# Editing a nanobody against a CRM domain protein

The surface this nanobody covers combines the edge of a β-strand, the loops on either side of it and the face of a neighbouring helix. It belongs to a CRM domain-containing protein from Bacillota.

Target sequence: MTTKQRAYLKGLAMNIDPIYQIGKSAITPELTQGIAEALEARELIKINVLKNCTEDINELAKIIAERTRSEVVQVIGRKIVLYKESKDKKKIFLPGEEKIKDKA

Starting nanobody: QVQLVESGGGLVQAGGSLRLSCAASRRLSSLYDVAWFRQAPGKEREFVAKIIIFADRTTYGDSVKGRFTISRDKGKNTVYLQMDSLKPEDTAVYYCAARRMYSYSDAPSEYDYWGQGTQVTVSS

Structure prediction before any mutation:
């Protein structure tokens, strides 16, 4: 992911609401599965990390991205933004990404 | 603000079936999941089933697995609970609930919006 692509995704992320919260329970297989499914459906998601989670947020983001095979777009405050291109429901076209021929 | 309205409750004999409906005041796509809970007299509210909207993935409580089916119609703001092979133990008030964000469990405290409930009574 290029610097330009990341900046584009950060801009899109400003207008999305979180759909997951992480607290004391940390990362579970169930949460990981849910995040992977959400990424396939939406490509760009936001996770809220509650104050009662004592994990390093940057390390938490790395672990989640690794397990879901996604990219960390941003960690800001207590929010994590993840991106993964959808195989079946592609909606986001990154700068510098060559568009495959569109079908009308 | 999301309003939820349940319908379809009633009296049925053991072994019978009922179909509950939950109508939402907003598009289901604005929600993370819609769930059914139930509460028998003198007992705590119990998770019955949920459907995760963006994935159409369903999850069931152990006591109803194989007998109940949660579903929805695409293009409508309604979630259904088909209840088959009903037992007297299924007698309860059934509540529809919804949330915009998943945390870590399916506990009632994790749900933001609740319907008024509909009574289901299963006679022996």
């Amino acid at each position: 992911m290029t610097t330009k692509q990341r900046a584009y995704l950060k801009g899109l992320a400003m207008n999305i609401d979180p759909i997951y919260q992480i607290g004391k329970s940390a990362i579970t297989p169930e949460l990981t599965q849910g995040i992977a499914e959400a990424l396939e459906a939406r490509e760009l998601i936001k996770i809220n990390v509650l104050k009662n989670c004592t994990e390093d947020i940057n390390e938490l983001a790395k672990i989640i991205a690794e397990r879901t095979r996604s990219e960390v777009v941003q960690v800001i405050g207590r929010k994590i933004v993840l991106y993964k291109e959808s195989k079946d429901k592609k909606k986001i076209f990154l700068p510098g990404e060559e568009k495959i021929k569109d079908k009308a | 603000q999301v309003q939820l309205v349940e319908s379809g409750g009633g009296l049925v004999q053991a072994g019978g079936s009922l179909r509950l409906s939950c109508a939402a005041s907003r598009r289901l796509s604005s929600l993370y999941d819609v769930a059914w809970f139930r509460q028998a007299p003198g007992k705590e509210r119990e998770f019955v089933a949920k459907i995760i909207i963006f994935a159409d993935r369903t999850t069931y409580g152990d006591s109803v697995k194989g007998r109940f089916t949660i579903s929805r119609d695409k293009g409508k703001n309604t979630v259904y609970l088909q209840m088959d092979s009903l037992k007297p133990e299924d007698t309860a008030v059934y509540y529809c609930a919804a949330r915009r964000m998943y945390s870590y469990s399916d506990a009632p405290s994790e749900y933001d919006y609740w319907g008024q409930g509909t009574q289901v009574t299963v006679s022996s």

Numbering is sequential along each chain and follows no antibody scheme. All structures and outcomes here are computed, and none is measured. Each mutant is compared with the template, the best design so far.

At the start, the binder's CDR3 lies along target P18 to Q21, its CDR2 meets the helix around target E37, and its CDR1 reaches target Y20.

## Y to W at position 32, R to Y at position 57

Binder Y32 packs against target Y20 and hydrogen-bonds to it, while binder R57 forms a salt bridge with target E37. The double mutant scores below the template and has no reliable pose. Extra bulk at 32 or the lost charge pair could be responsible.

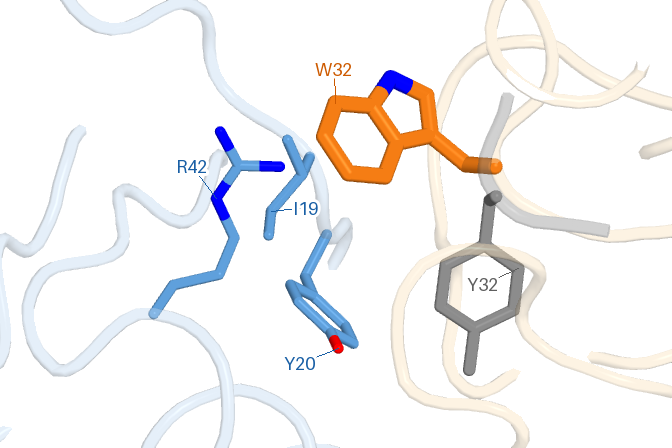
Y to W at position 32 near target I19, Y20 and R42, with the old side chain gray, the new one orange and target residues blue. Dashes in these pictures mark polar contacts in a single prediction; a bond that most other predictions lack is treated as absent in the text.

## S to W at position 29

Binder S29, in CDR1, only grazes target R42. With tryptophan here, the design scores below the template. Its placement is uncertain, but a large ring may disturb a loop that suits a small residue.

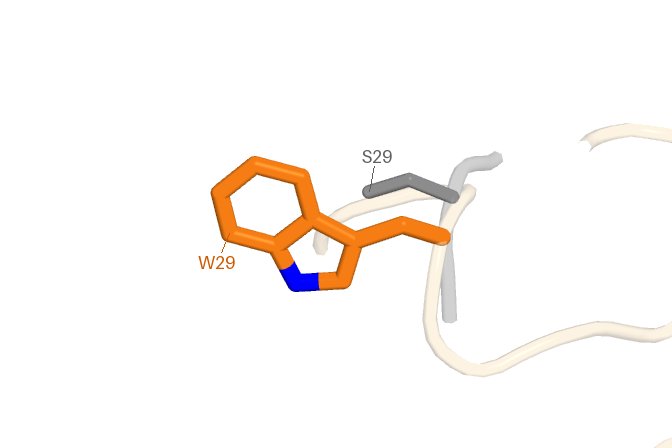
S to W at position 29, with no target residue near enough to draw.

## A to Q at position 55, S to Y at position 103

Binder A55 makes no lasting contact, and binder S103 brushes target Q21. This pair scores below the template. Both side chains grow, but without a dependable pose neither can be singled out.

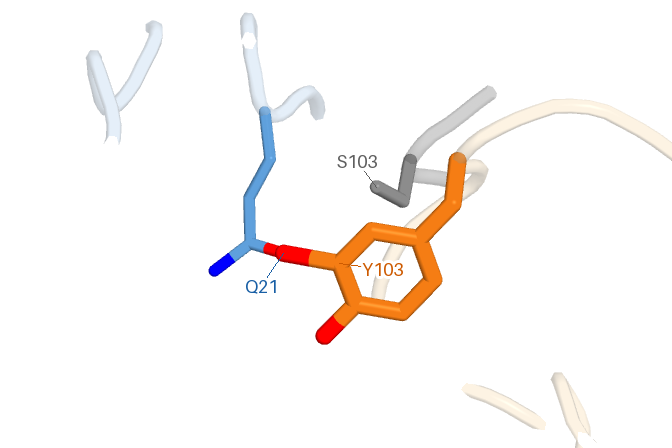
S to Y at position 103, beside target Q21.

## S to Y at position 29

Tyrosine now replaces the serine at the fringe of target R42. The mutant scores below the template, with no settled pose. Together with the tryptophan result, this suggests that large aromatics fit poorly here.

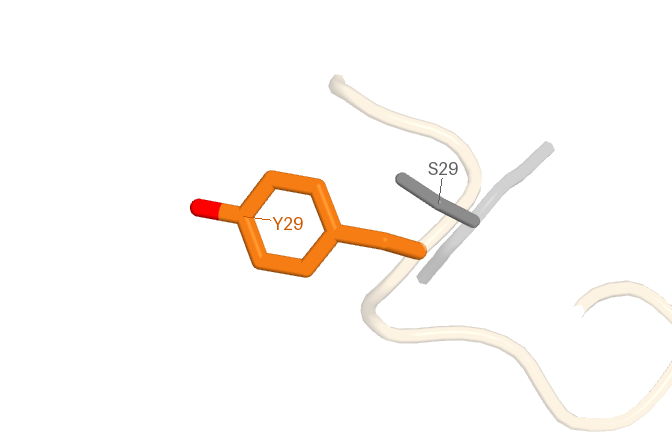
S to Y at position 29, with no target residue within drawing range.

## F to Y at position 54

Binder F54, in CDR2, rests on target E37, A38 and A41. Adding a hydroxyl gives a mutant that scores below the template and cannot be placed reliably. The small alanines probably form a close-fitting nonpolar floor with little room for a polar tip.

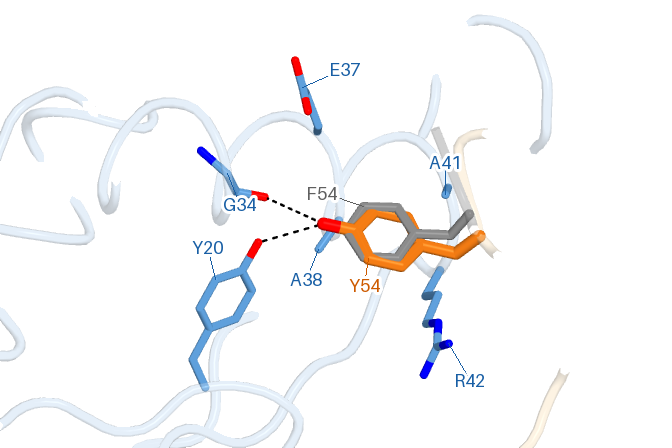
F to Y at position 54, among target Y20, G34, E37, A38, A41 and R42.

## R to W at position 100

Binder R100, in CDR3, lightly touches target P18 and I19. The tryptophan version scores below the template. Its pose is uncertain, and the faint original contacts do not explain the loss.

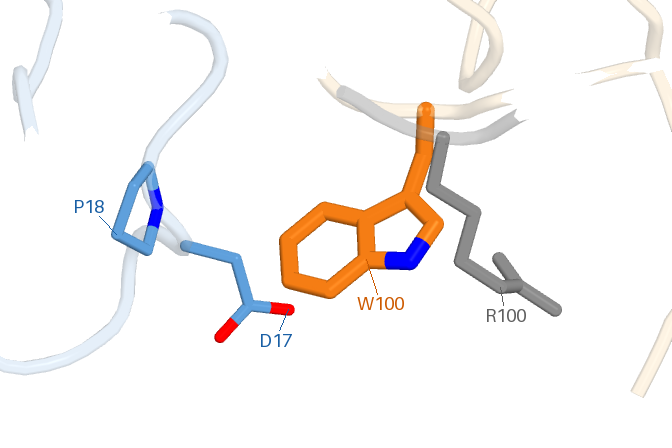
R to W at position 100, near target D17 and P18.

## A to G at position 55, M to W at position 101

Binder A55 has no stable partner, whereas binder M101 lies across target P18, I19, Y20 and Q21. Together the edits score below the template, leaving no trustworthy pose. A rigid indole may follow the strand less well than methionine, or glycine may loosen CDR2.

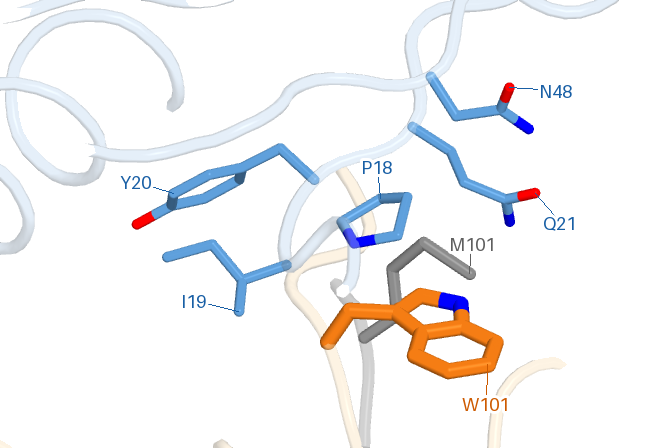
M to W at position 101, laid onto the earlier design's pose, with target P18, I19, Y20, Q21 and N48.

## F to M at position 54, M to V at position 101

These edits alter the binder's ring on the target helix and its methionine on the strand. The result scores below the template and lacks a convincing pose. Both replacements are hydrophobic, so shape or reach may matter at one or both sites.

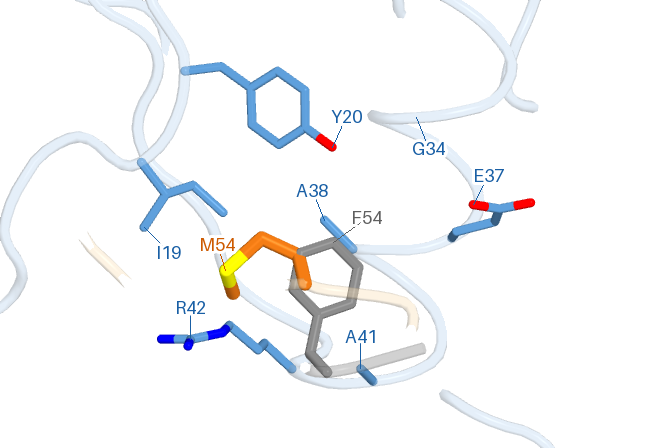
F to M at position 54, facing target I19, Y20, G34, E37, A38, A41 and R42.

## A to S at position 55, Y to H at position 104

Binder A55 has no persistent contact, and binder Y104 just reaches target S25. This mutant scores above the template and takes its place. Binder S55 now skims target E37, and H104 packs against target S25. Either small polar group could suit its polar neighbour, so the credit cannot be assigned.

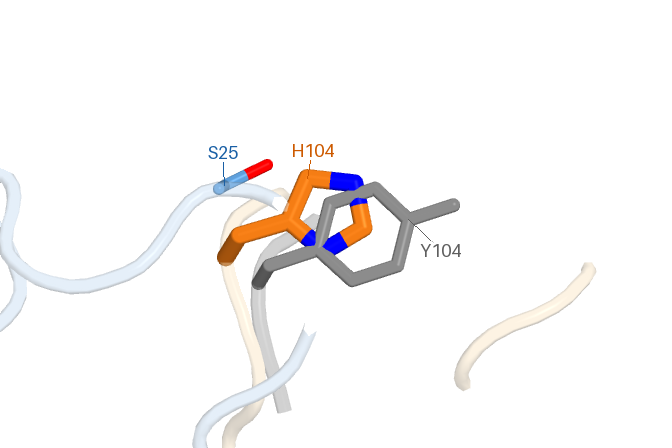
Y to H at position 104, next to target S25.

## K to Y at position 50, F to M at position 54

Binder K50 has no consistent target contact, while F54 sits on the target helix. The combination scores far below the new template, and no clear pose emerges. This mutant alone cannot separate the two edits.

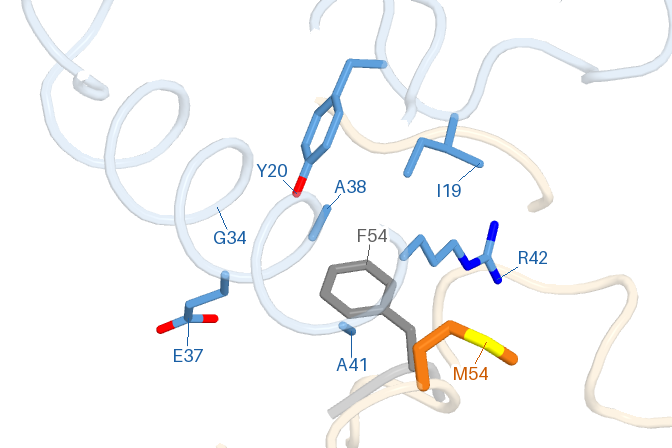
F to M at position 54, laid onto the earlier design's pose, with target I19, Y20, G34, E37, A38, A41 and R42.

## F to M at position 54

Here the only change is to the ring that covers target E37, A38 and A41. The design scores far below the template, again with uncertain placement. Methionine alone is therefore enough for a large loss, probably because a flexible chain cannot reproduce a flat ring's packing.

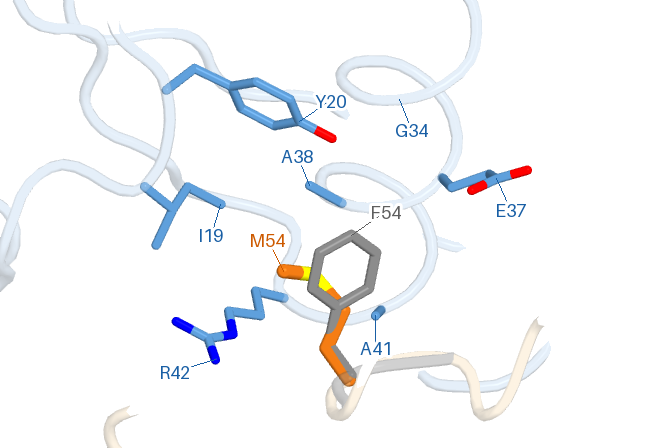
F to M at position 54, near target I19, Y20, G34, E37, A38, A41 and R42.

## Y to W at position 102

Binder Y102 forms backbone-to-backbone hydrogen bonds with target I19 and Q21, and its ring packs against target Y20 and L31. Tryptophan scores above the template and is carried forward. W102 keeps all those interactions and also reaches target E30. The broader ring likely covers more of the helix without disturbing the backbone pairing.

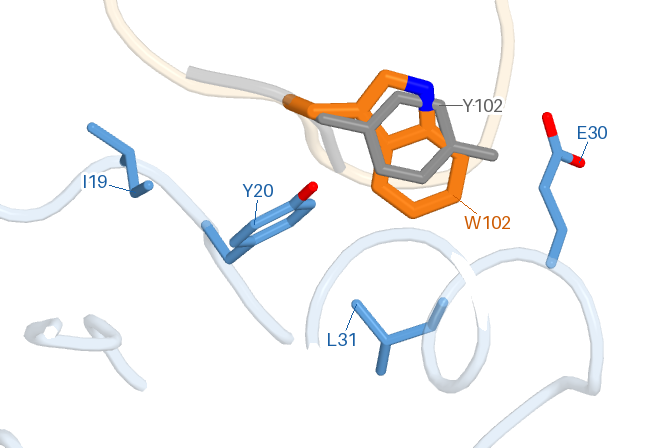
Y to W at position 102, with target I19, Y20, E30 and L31.

## F to I at position 54

In the current template, binder F54 contacts target I19 and R42 as well as E37, A38 and A41. The isoleucine mutant scores far below it and yields no credible pose. A short, branched side chain presumably cannot span this patch, however hydrophobic it is.

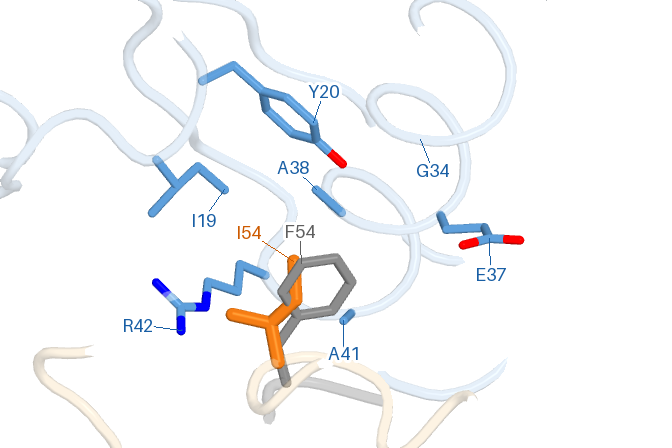
F to I at position 54, among target I19, Y20, G34, E37, A38, A41 and R42.

## Y to K at position 32

Binder Y32 still packs on target Y20 and hydrogen-bonds to it. Lysine scores far below the template. K32 keeps the packing but loses the hydrogen bond, and binder S103 gains contact with target Q21. A charged, flexible chain is probably a poor substitute for a ring beside target I19 and Y20.

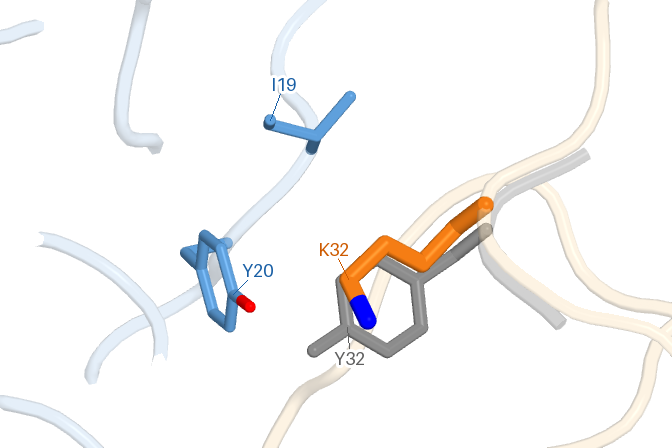
Y to K at position 32, beside target I19 and Y20.

## Y to F at position 32

This edit removes just the hydroxyl from the binder ring that touches and hydrogen-bonds to target Y20. The mutant scores above the template and replaces it. F32 gives up the hydrogen bond but packs against both target I19 and Y20. Nonpolar ring packing seems to matter more here than that bond, which also fits the lysine result.

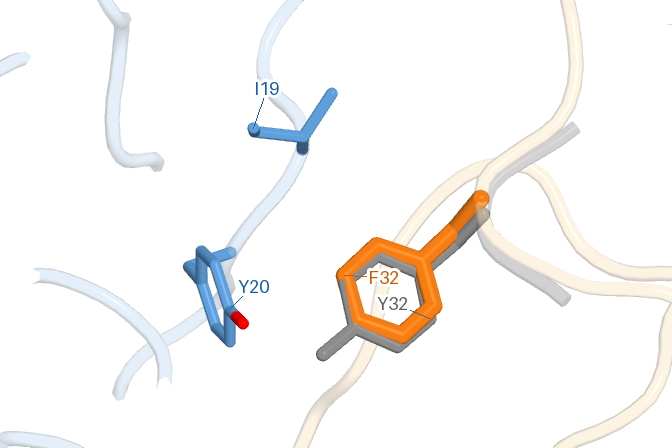
Y to F at position 32, with target I19 and Y20.

## H to Y at position 104

By now, binder H104 has no steady contact with the target. Restoring tyrosine scores above the template, and the edit is kept. Y104 packs against target I22, S25 and T28 and hydrogen-bonds to the backbone of G23 and A26. The same residue hardly touched the target at the start, so the intervening edits may have shifted how CDR3 sits.

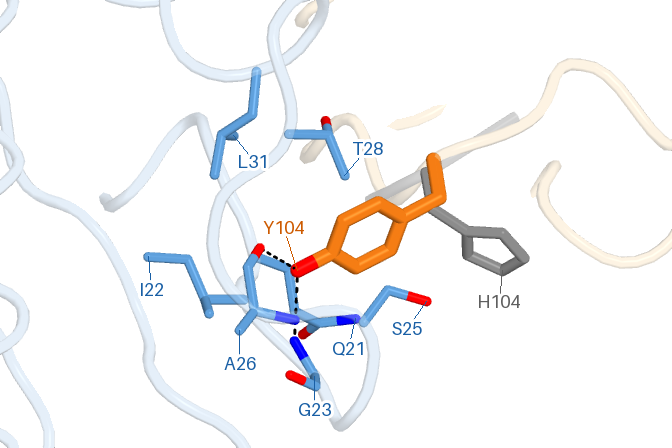
H to Y at position 104, among target Q21, I22, G23, S25, A26, T28 and L31.

## The resulting design

This last template is the best overall. It scores far above the starting nanobody and has a confidently predicted interface. It retains Y to F at position 32, A to S at position 55 and Y to W at position 102.

Final sequence: QVQLVESGGGLVQAGGSLRLSCAASRRLSSLFDVAWFRQAPGKEREFVAKIIIFSDRTTYGDSVKGRFTISRDKGKNTVYLQMDSLKPEDTAVYYCAARRMWSYSDAPSEYDYWGQGTQVTVSS

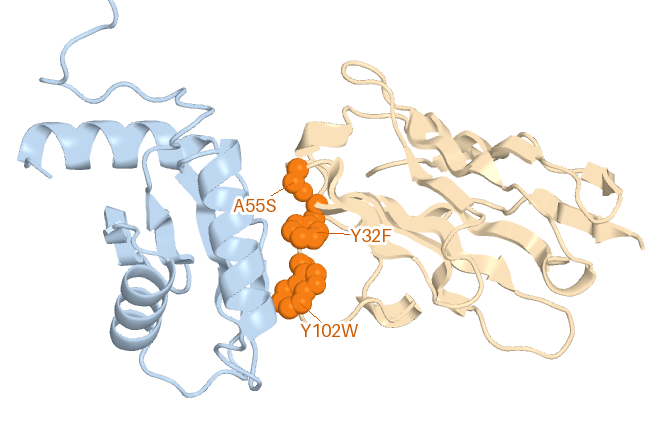
The final complex, with the target pale blue, the binder pale orange and side chains that differ from the start as orange spheres.

## What this target wants

Along the target strand, the predictions favor binder M101 lying over P18, I19 and Q21, and tryptophan at 102, whose backbone pairs with the strand while its ring reaches Y20, E30 and L31. With the other retained edits present, they favor tyrosine at 104, where it packs on the target loop and bonds to its backbone.

They also favor plain phenyl rings at binder positions 32 and 54, the first against target I19 and Y20, the second spanning those residues and the helix. Binder R57 keeps its salt bridge to target E37, although neither R57 nor M101 is edited alone, and the value of S55 is likewise not isolated.

The predictions argue against tyrosine, methionine or isoleucine at binder position 54, lysine at 32, large aromatics at 29 and tryptophan at 100. The one clear gain from an added bulky indole comes at 102, where the backbone is already anchored and more target surface lies within reach.